How does a binder grip a surface where greasy side chains lie among charged ones and exposed backbone? It has to cover the nonpolar patches while giving polar groups partners to replace the water they lose. That is the problem posed here by a leucine-rich repeat domain-containing protein from Flavobacteriia, and the binder is a nanobody. All structures and outcomes below are computed predictions, untested by experiment.

Target sequence: MPELNDAGLAYYLRDVIGINMLDLNETEITNEAIKILTTLLYIDELQLKGCVKIDDACIPDLNKLVSLKFLHLKDTSITIDGILQLKDLTDLSTLLFSVDDIAVIKDKMLLLQEMLPDCNFVVNGTPYVF

Starting nanobody: EVQLVESGGGLVQAGDSLRLSCTASGRTSSIKLMAWFRQAPGKEREFVSVISLITGKTDYADSVRGRFSISADSAKNTVYLQMNSLKPEDTAVYYCAVVKSPVVVRKGLESAADHWGQGTQVTVSS

The predicted pose of the binder on its target:
């Protein structure tokens, strides 16, 4: 899977209309792969750990995946400012991501908790304690 | 378990409209998709339409696209099939089905179905 790119993903999903869990960790996919996922009738869990070619430009498409319950964004180029735009993921119960400096994000984490009050956050590999 | 009850079938003339409904009860929390299939006399059961109860996204068989519309009331666990511009070829028993499978492909949707309704007859006369 590490060599998987957008074209490979499109091929794997060519007949798939719904999937509970998709593990794309450490792959070569880009923001365009997220657009491919918006064609699914549902997806519950999406793992994108280490997808370094994914950044905040994919946020509008991620926000269309409204069935997500689990989203893993650690070690991507997505920022906490991008994550604060995921307002439509109201079923999300777990969100994992990374930040450069955890000491300076408290106000943004409070906004995120207000936006997704039933979601558990894991920041830099550790459950975030408010 | 899940129980499915279809209603709304009947006898209509070609060109008429008809609205089917299907209500799911019991253990409904894991339902991902609800779908309509139909079976004409002497033919195999065929896919008609599907909707995600979670996302509202839909898909249709080519033979009904543009004429039929599927919708859902997720609060009531009910799906509707609005059938417009009916043709004699639409005559069939219409079945509601639910899908809970972890991976679903289009051509495998029938075999992935976990529960089926008893069916409701639609007859379209010329």
């Amino acid at each position: 899977m590490p060599e998987l790119n957008d074209a490979g993903l499109a091929y794997y999903l060519r007949d798939v209309i719904g999937i509970n869990m998709l593990d794309l960790n450490e792959t070569e996919i880009t923001n365009e792969a997220i657009k491919i996922l918006t064609t699914l009738l549902y997806i519950d869990e999406l793992q994108l750990k280490g997808c370094v070619k994914i950044d905040d430009a994919c946020i509008p498409d991620l926000n269309k995946l409204v069935s997500l319950k689990f989203l893993h964004l650690k070690d991507t180029s997505i920022t906490i400012d991008g994550i604060l735009q995921l307002k439509d993921l109201t079923d999300l119960s777990t969100l994992l991501f990374s930040v450069d400096d955890i000491a300076v994000i408290k106000d943004k984490m409070l906004l995120l908790q207000e936006m997704l009050p039933d979601c558990n956050f894991v920041v830099n590999g550790t459950p975030y304690v408010f | 378990e899940v129980q499915l009850v279809e209603s709304g079938g009947g006898l209509v003339q070609a060109g008429d409209s008809l609205r089917l409904s299907c209500t799911a009860s019991g253990r409904t929390s894991s339902i991902k998709l609800m779908a309509w299939f139909r079976q004409a006399p002497g033919k195999e059961r065929e896919f008609v339409s599907v909707i995600s109860l979670i996302t509202g996204k839909t898909d249709y068989a080519d033979s009904v696209r543009g004429r039929f519309s599927i919708s859902a009331d997720s609060a009531k666990n009910t799906v509707y099939l609005q059938m417009n511009s009916l043709k004699p070829e639409d005559t069939a028993v219409y079945y509601c089905a639910v899908v809970k499978s972890p991976v679903v492909v289009r051509k495998g949707l029938e075999s992935a179905a976990d529960h089926w309704g008893q069916g409701t007859q639609v007859t379209v006369s010329s």

Residues are numbered sequentially along each chain, without an antibody numbering scheme. Each trial modifies the best design so far, called the reference, and is compared with it.

Q: What happens with L33I in CDR1 and R106S in CDR3?

A: The design ranks lower and cannot be placed reliably on the target. Binder L33 had rested against target L41 and Y42, while R106 made a backbone hydrogen bond with target D15. Either substitution could be responsible.

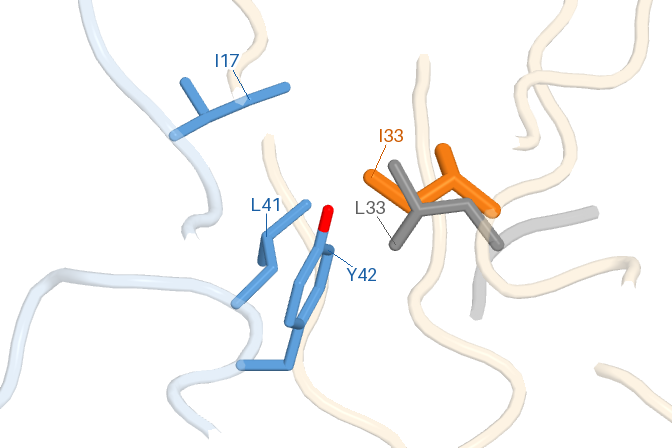
L33I near target I17, L41 and Y42, with the old side chain gray, the new one orange and target residues blue. Dashes in these pictures mark polar contacts in a single prediction; the text counts only contacts that most of the models share.

Q: How does K57H in CDR2 fare?

A: It scores far below the reference, and the binding position becomes uncertain. The lysine lay against target L41 and hydrogen-bonded to the backbone of T38 and L40. Histidine, shorter and mostly neutral, probably cannot do both jobs.

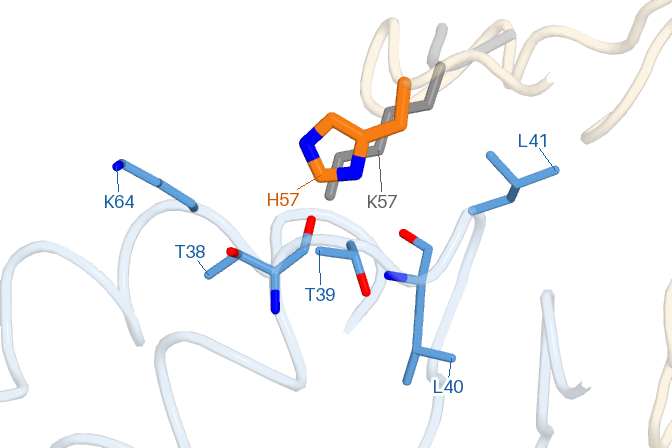
K57H beside target T38, L40 and L41.

Q: What do V104N and G108D do in CDR3?

A: The modelled interface improves, and both are carried forward. Binder V104 paired backbone to backbone with target I17 and G18 and leaned on I17. Asparagine keeps the I17 pairing and bonds to the G18 backbone, which may suit a polar side chain. Position 108 has no lasting contact before or after, and the credit cannot be divided.

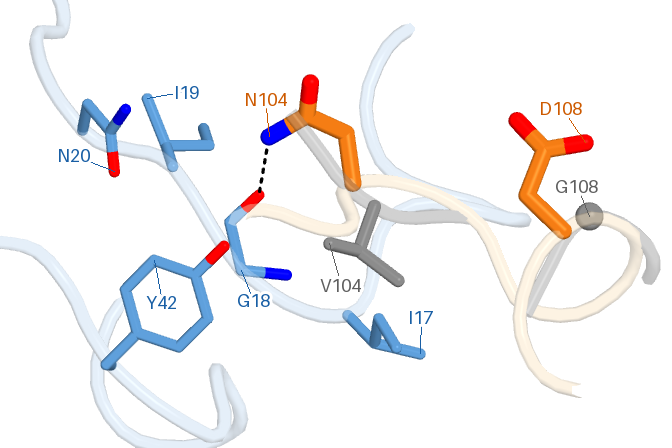
V104N and G108D, with target I17, G18, N20 and Y42.

Q: What about D59E in CDR2?

A: The ranking holds level, so the reference stays. Aspartate only grazed target I17 and L41, and glutamate grazes L41. Lengthening a peripheral acid seems to matter little.

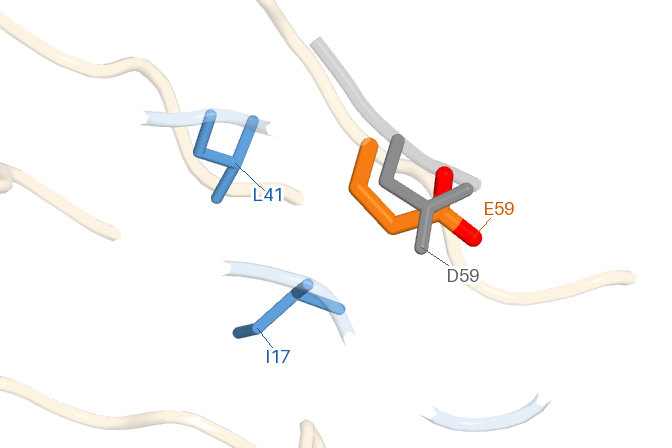
D59E near target I17 and L41.

Q: What comes of P102H with V103I in CDR3?

A: The pair scores about the same and is not kept. Histidine turns proline's faint contacts into a hydrogen bond with target N20 and packing against Y42. Isoleucine preserves valine's contacts with target I17 and Y42. Extra contacts need not bring a net gain.

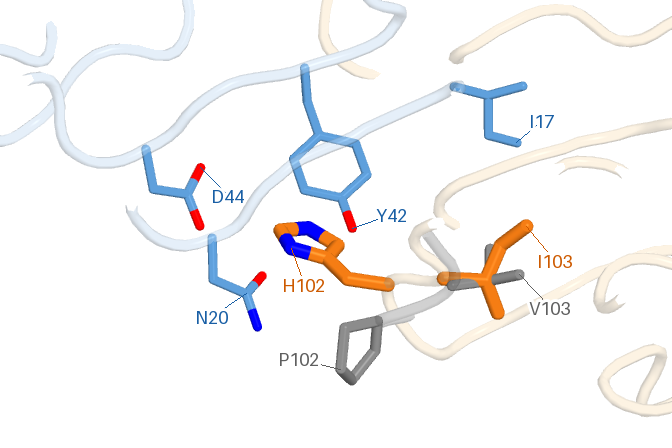
P102H and V103I among target I17, N20, Y42 and D44.

Q: What is the effect of V105P in CDR3?

A: It is predicted to impair binding severely, leaving no dependable placement. Valine sat against target D15, between binder residues that pair with the target's backbone. Proline restricts the chain and lacks an amide hydrogen, so it plausibly distorts this stretch.

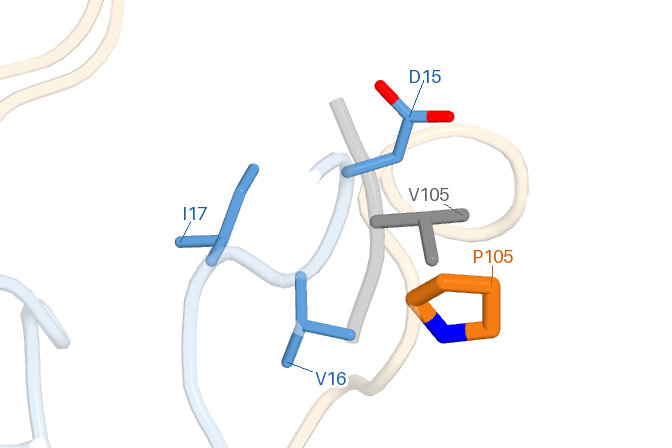
V105P beside target D15, V16 and I17.

Q: How does V50A in CDR2 compare?

A: It ranks lower. Valine nestled against target L41, which alanine hardly reaches. Removing two methyl groups probably leaves this nonpolar side chain less well covered.

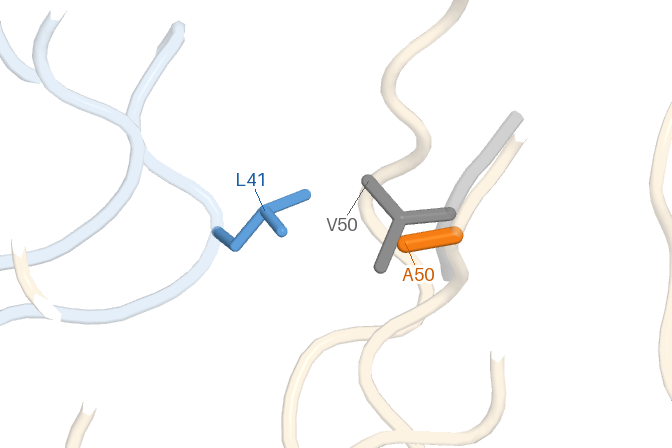
V50A facing target L41.

Q: What follows from V103L and L109I in CDR3?

A: The modelled interface deteriorates. Residue 103 trades its contact with target I17 and its backbone bond to Y42 for contacts with V16 and I19, while residue 109 stays on I17. The rearrangement at 103 is a possible cause, but neither substitution is tested alone.

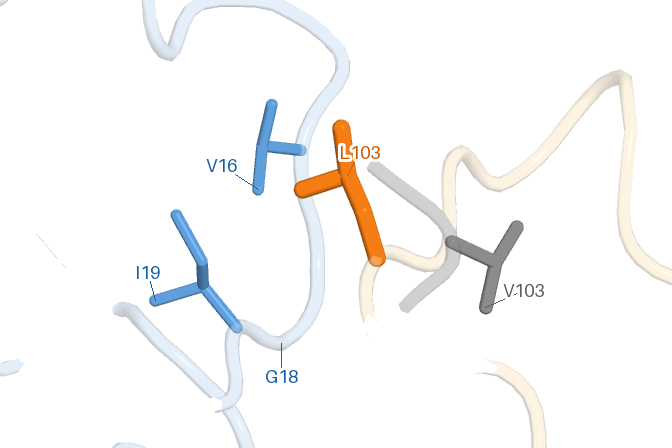
V103L near target V16, G18 and I19, with the old binder laid onto the new pose.

Q: What about I54S in CDR2 with K107R in CDR3?

A: This design scores above the reference and replaces it. Serine gives up isoleucine's contact with target S67, and arginine brushes target D15, where lysine had no stable partner. Binder K57 gains a bond to the target K64 backbone, while S52 loses its hold on L41. Shedding a greasy group beside a polar residue might help, as might arginine near an acid.

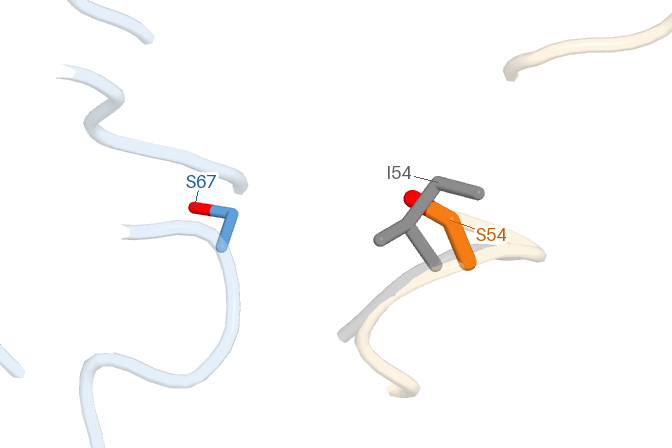
I54S near target S67.

Q: How do P102W and R106S fare in CDR3?

A: They rank lower, and the binder shifts. Tryptophan adds a hydrogen bond through its backbone to target N20. However, R106 in this reference offers target D15 a salt bridge and a backbone bond, and also rests on I17. Serine only skims that region.

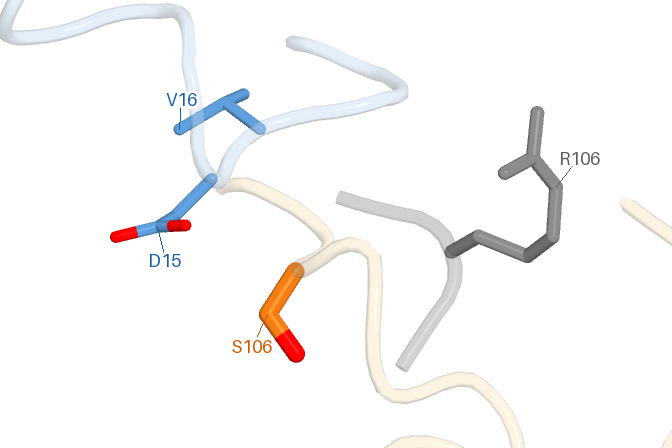
R106S near target D15 and V16, with the old binder laid onto the new pose.

Q: What happens when V50L in CDR2 accompanies R106T in CDR3?

A: The combination is predicted to impair binding. Leucine still covers target L41, but threonine forfeits arginine's bonds to target D15 and most of its contact with I17. That loss is the likelier cause, although the larger leucine could contribute.

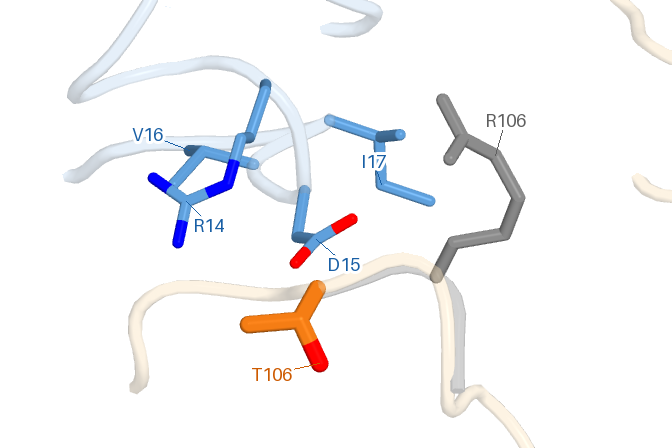
R106T beside target R14, D15, V16 and I17.

Q: What does T58N do in CDR2?

A: The ranking is essentially unchanged, and the reference stands. Threonine lightly touched target T39 and L41, and asparagine just reaches L41. Neither seems to contribute much.

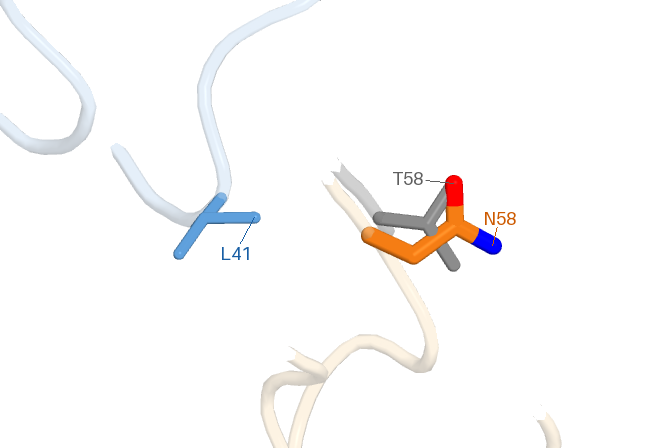
T58N near target L41.

Q: What does P102W do by itself?

A: It scores level with the reference and is not adopted. Where proline grazed target Y42, tryptophan lies against N20 and uses its backbone to bond with both. Binder K57 meanwhile loses contacts with target L40 and K64, perhaps offsetting the gain. This result points to R106S as the liability in the earlier pairing.

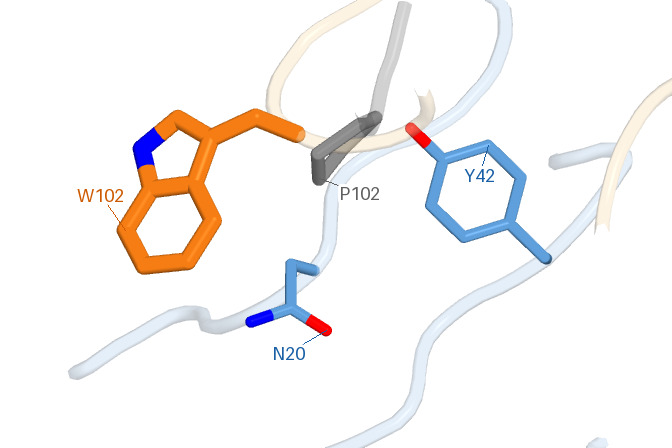
P102W by target N20 and Y42, with the old binder laid onto the new pose.

Q: How does R106Y compare?

A: It scores below the reference, and the binder moves. Tyrosine settles on target V16, abandoning arginine's contacts with D15 and I17. Every design with serine, threonine or tyrosine here ranks lower, suggesting that arginine's reach and charge suit this acidic spot.

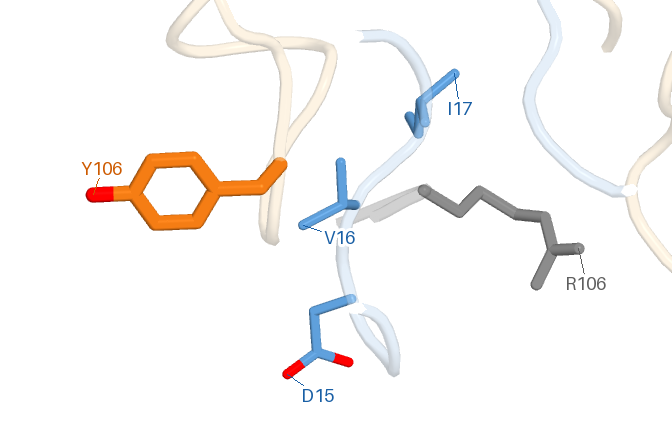
R106Y by target D15, V16 and I17, with the old binder laid onto the new pose.

Q: What results from K57D in CDR2 and N104H in CDR3?

A: The modelled interface deteriorates sharply, with no trustworthy pose. Binder K57 had bonded to the backbone of target T38 and K64, where aspartate cannot donate hydrogen bonds to carbonyls. Histidine may also upset the bonds from N104 to target I17, G18 and Y42. The two effects cannot be separated.

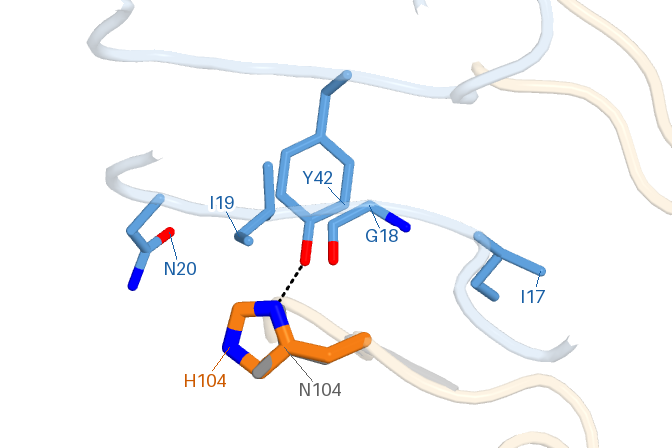
N104H among target I17, G18, N20 and Y42.

Q: And S52R with K57R in CDR2?

A: The design ranks far lower, its position on the target unresolved. Arginine at 57 retains the charge, but its broad tip may not fit where lysine met the target's backbone. Arginine at 52 could also crowd target L41, which serine only brushed.

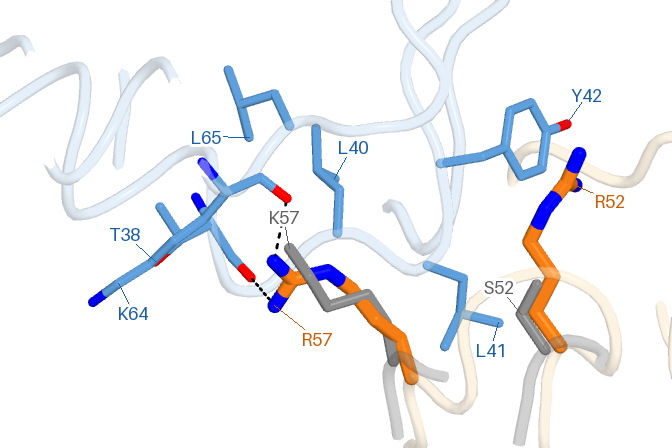
S52R and K57R around target T38, L40, L41 and K64.

Q: What does A112S do in CDR3?

A: It is predicted to improve binding and becomes the reference. Neither alanine nor serine makes steady contact with the target, so local contacts do not explain the gain. Elsewhere, binder K32 forms a salt bridge with target D44 and joins L33 against Y42, while K57 and V103 lose some contacts. An indirect effect on loop shape is possible.

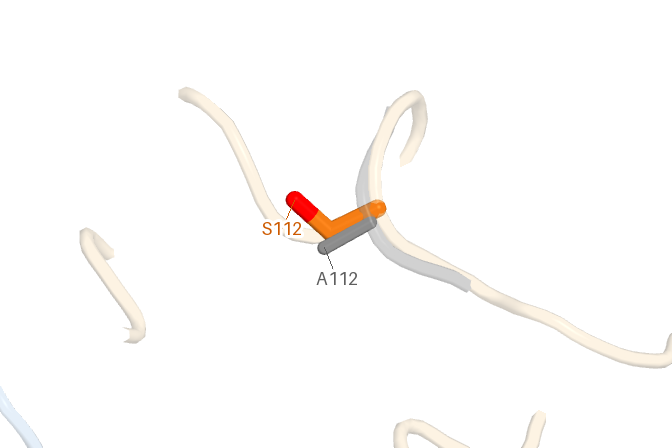
A112S, with the old binder laid onto the new pose and no target residue close enough to draw.

The best design overall carries I54S, V104N, K107R, G108D and A112S. It ranks far above the start, and its predicted interface is moderately confident.

Final nanobody: EVQLVESGGGLVQAGDSLRLSCTASGRTSSIKLMAWFRQAPGKEREFVSVISLSTGKTDYADSVRGRFSISADSAKNTVYLQMNSLKPEDTAVYYCAVVKSPVNVRRDLESSADHWGQGTQVTVSS

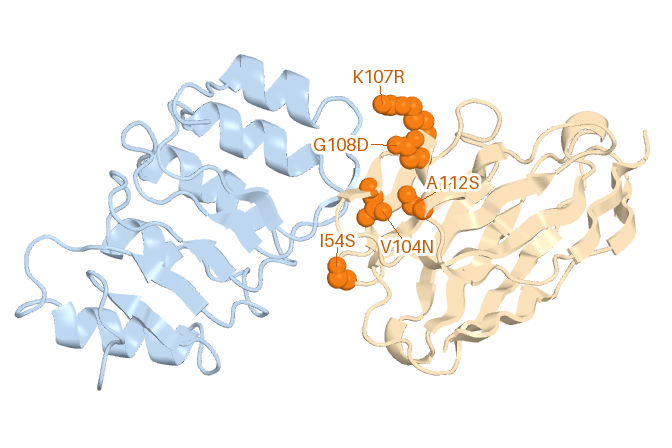
The final complex, with the target pale blue, the binder pale orange and the substituted side chains as orange spheres.

So what does this target want? The predictions favor a CDR3 that pairs its backbone with target I17, G18 and N20, with asparagine at binder 104 and nonpolar V103, V105 and L109 against the nearby side chains. They also favor positive charge near target D15: in the final model, binder R107 makes the salt bridge while R106 rests on I17.

Around target L41 and Y42, the preferred design keeps leucine at binder 33, valine at 50 and a small residue at 52. Lysine at 57 reaches the target's backbone, and lysine at 32 meets D44. Positions 58, 59 and 102 tolerate the substitutions tried. The predictions argue against proline at 105, shrinking V50, and replacing K57 or R106.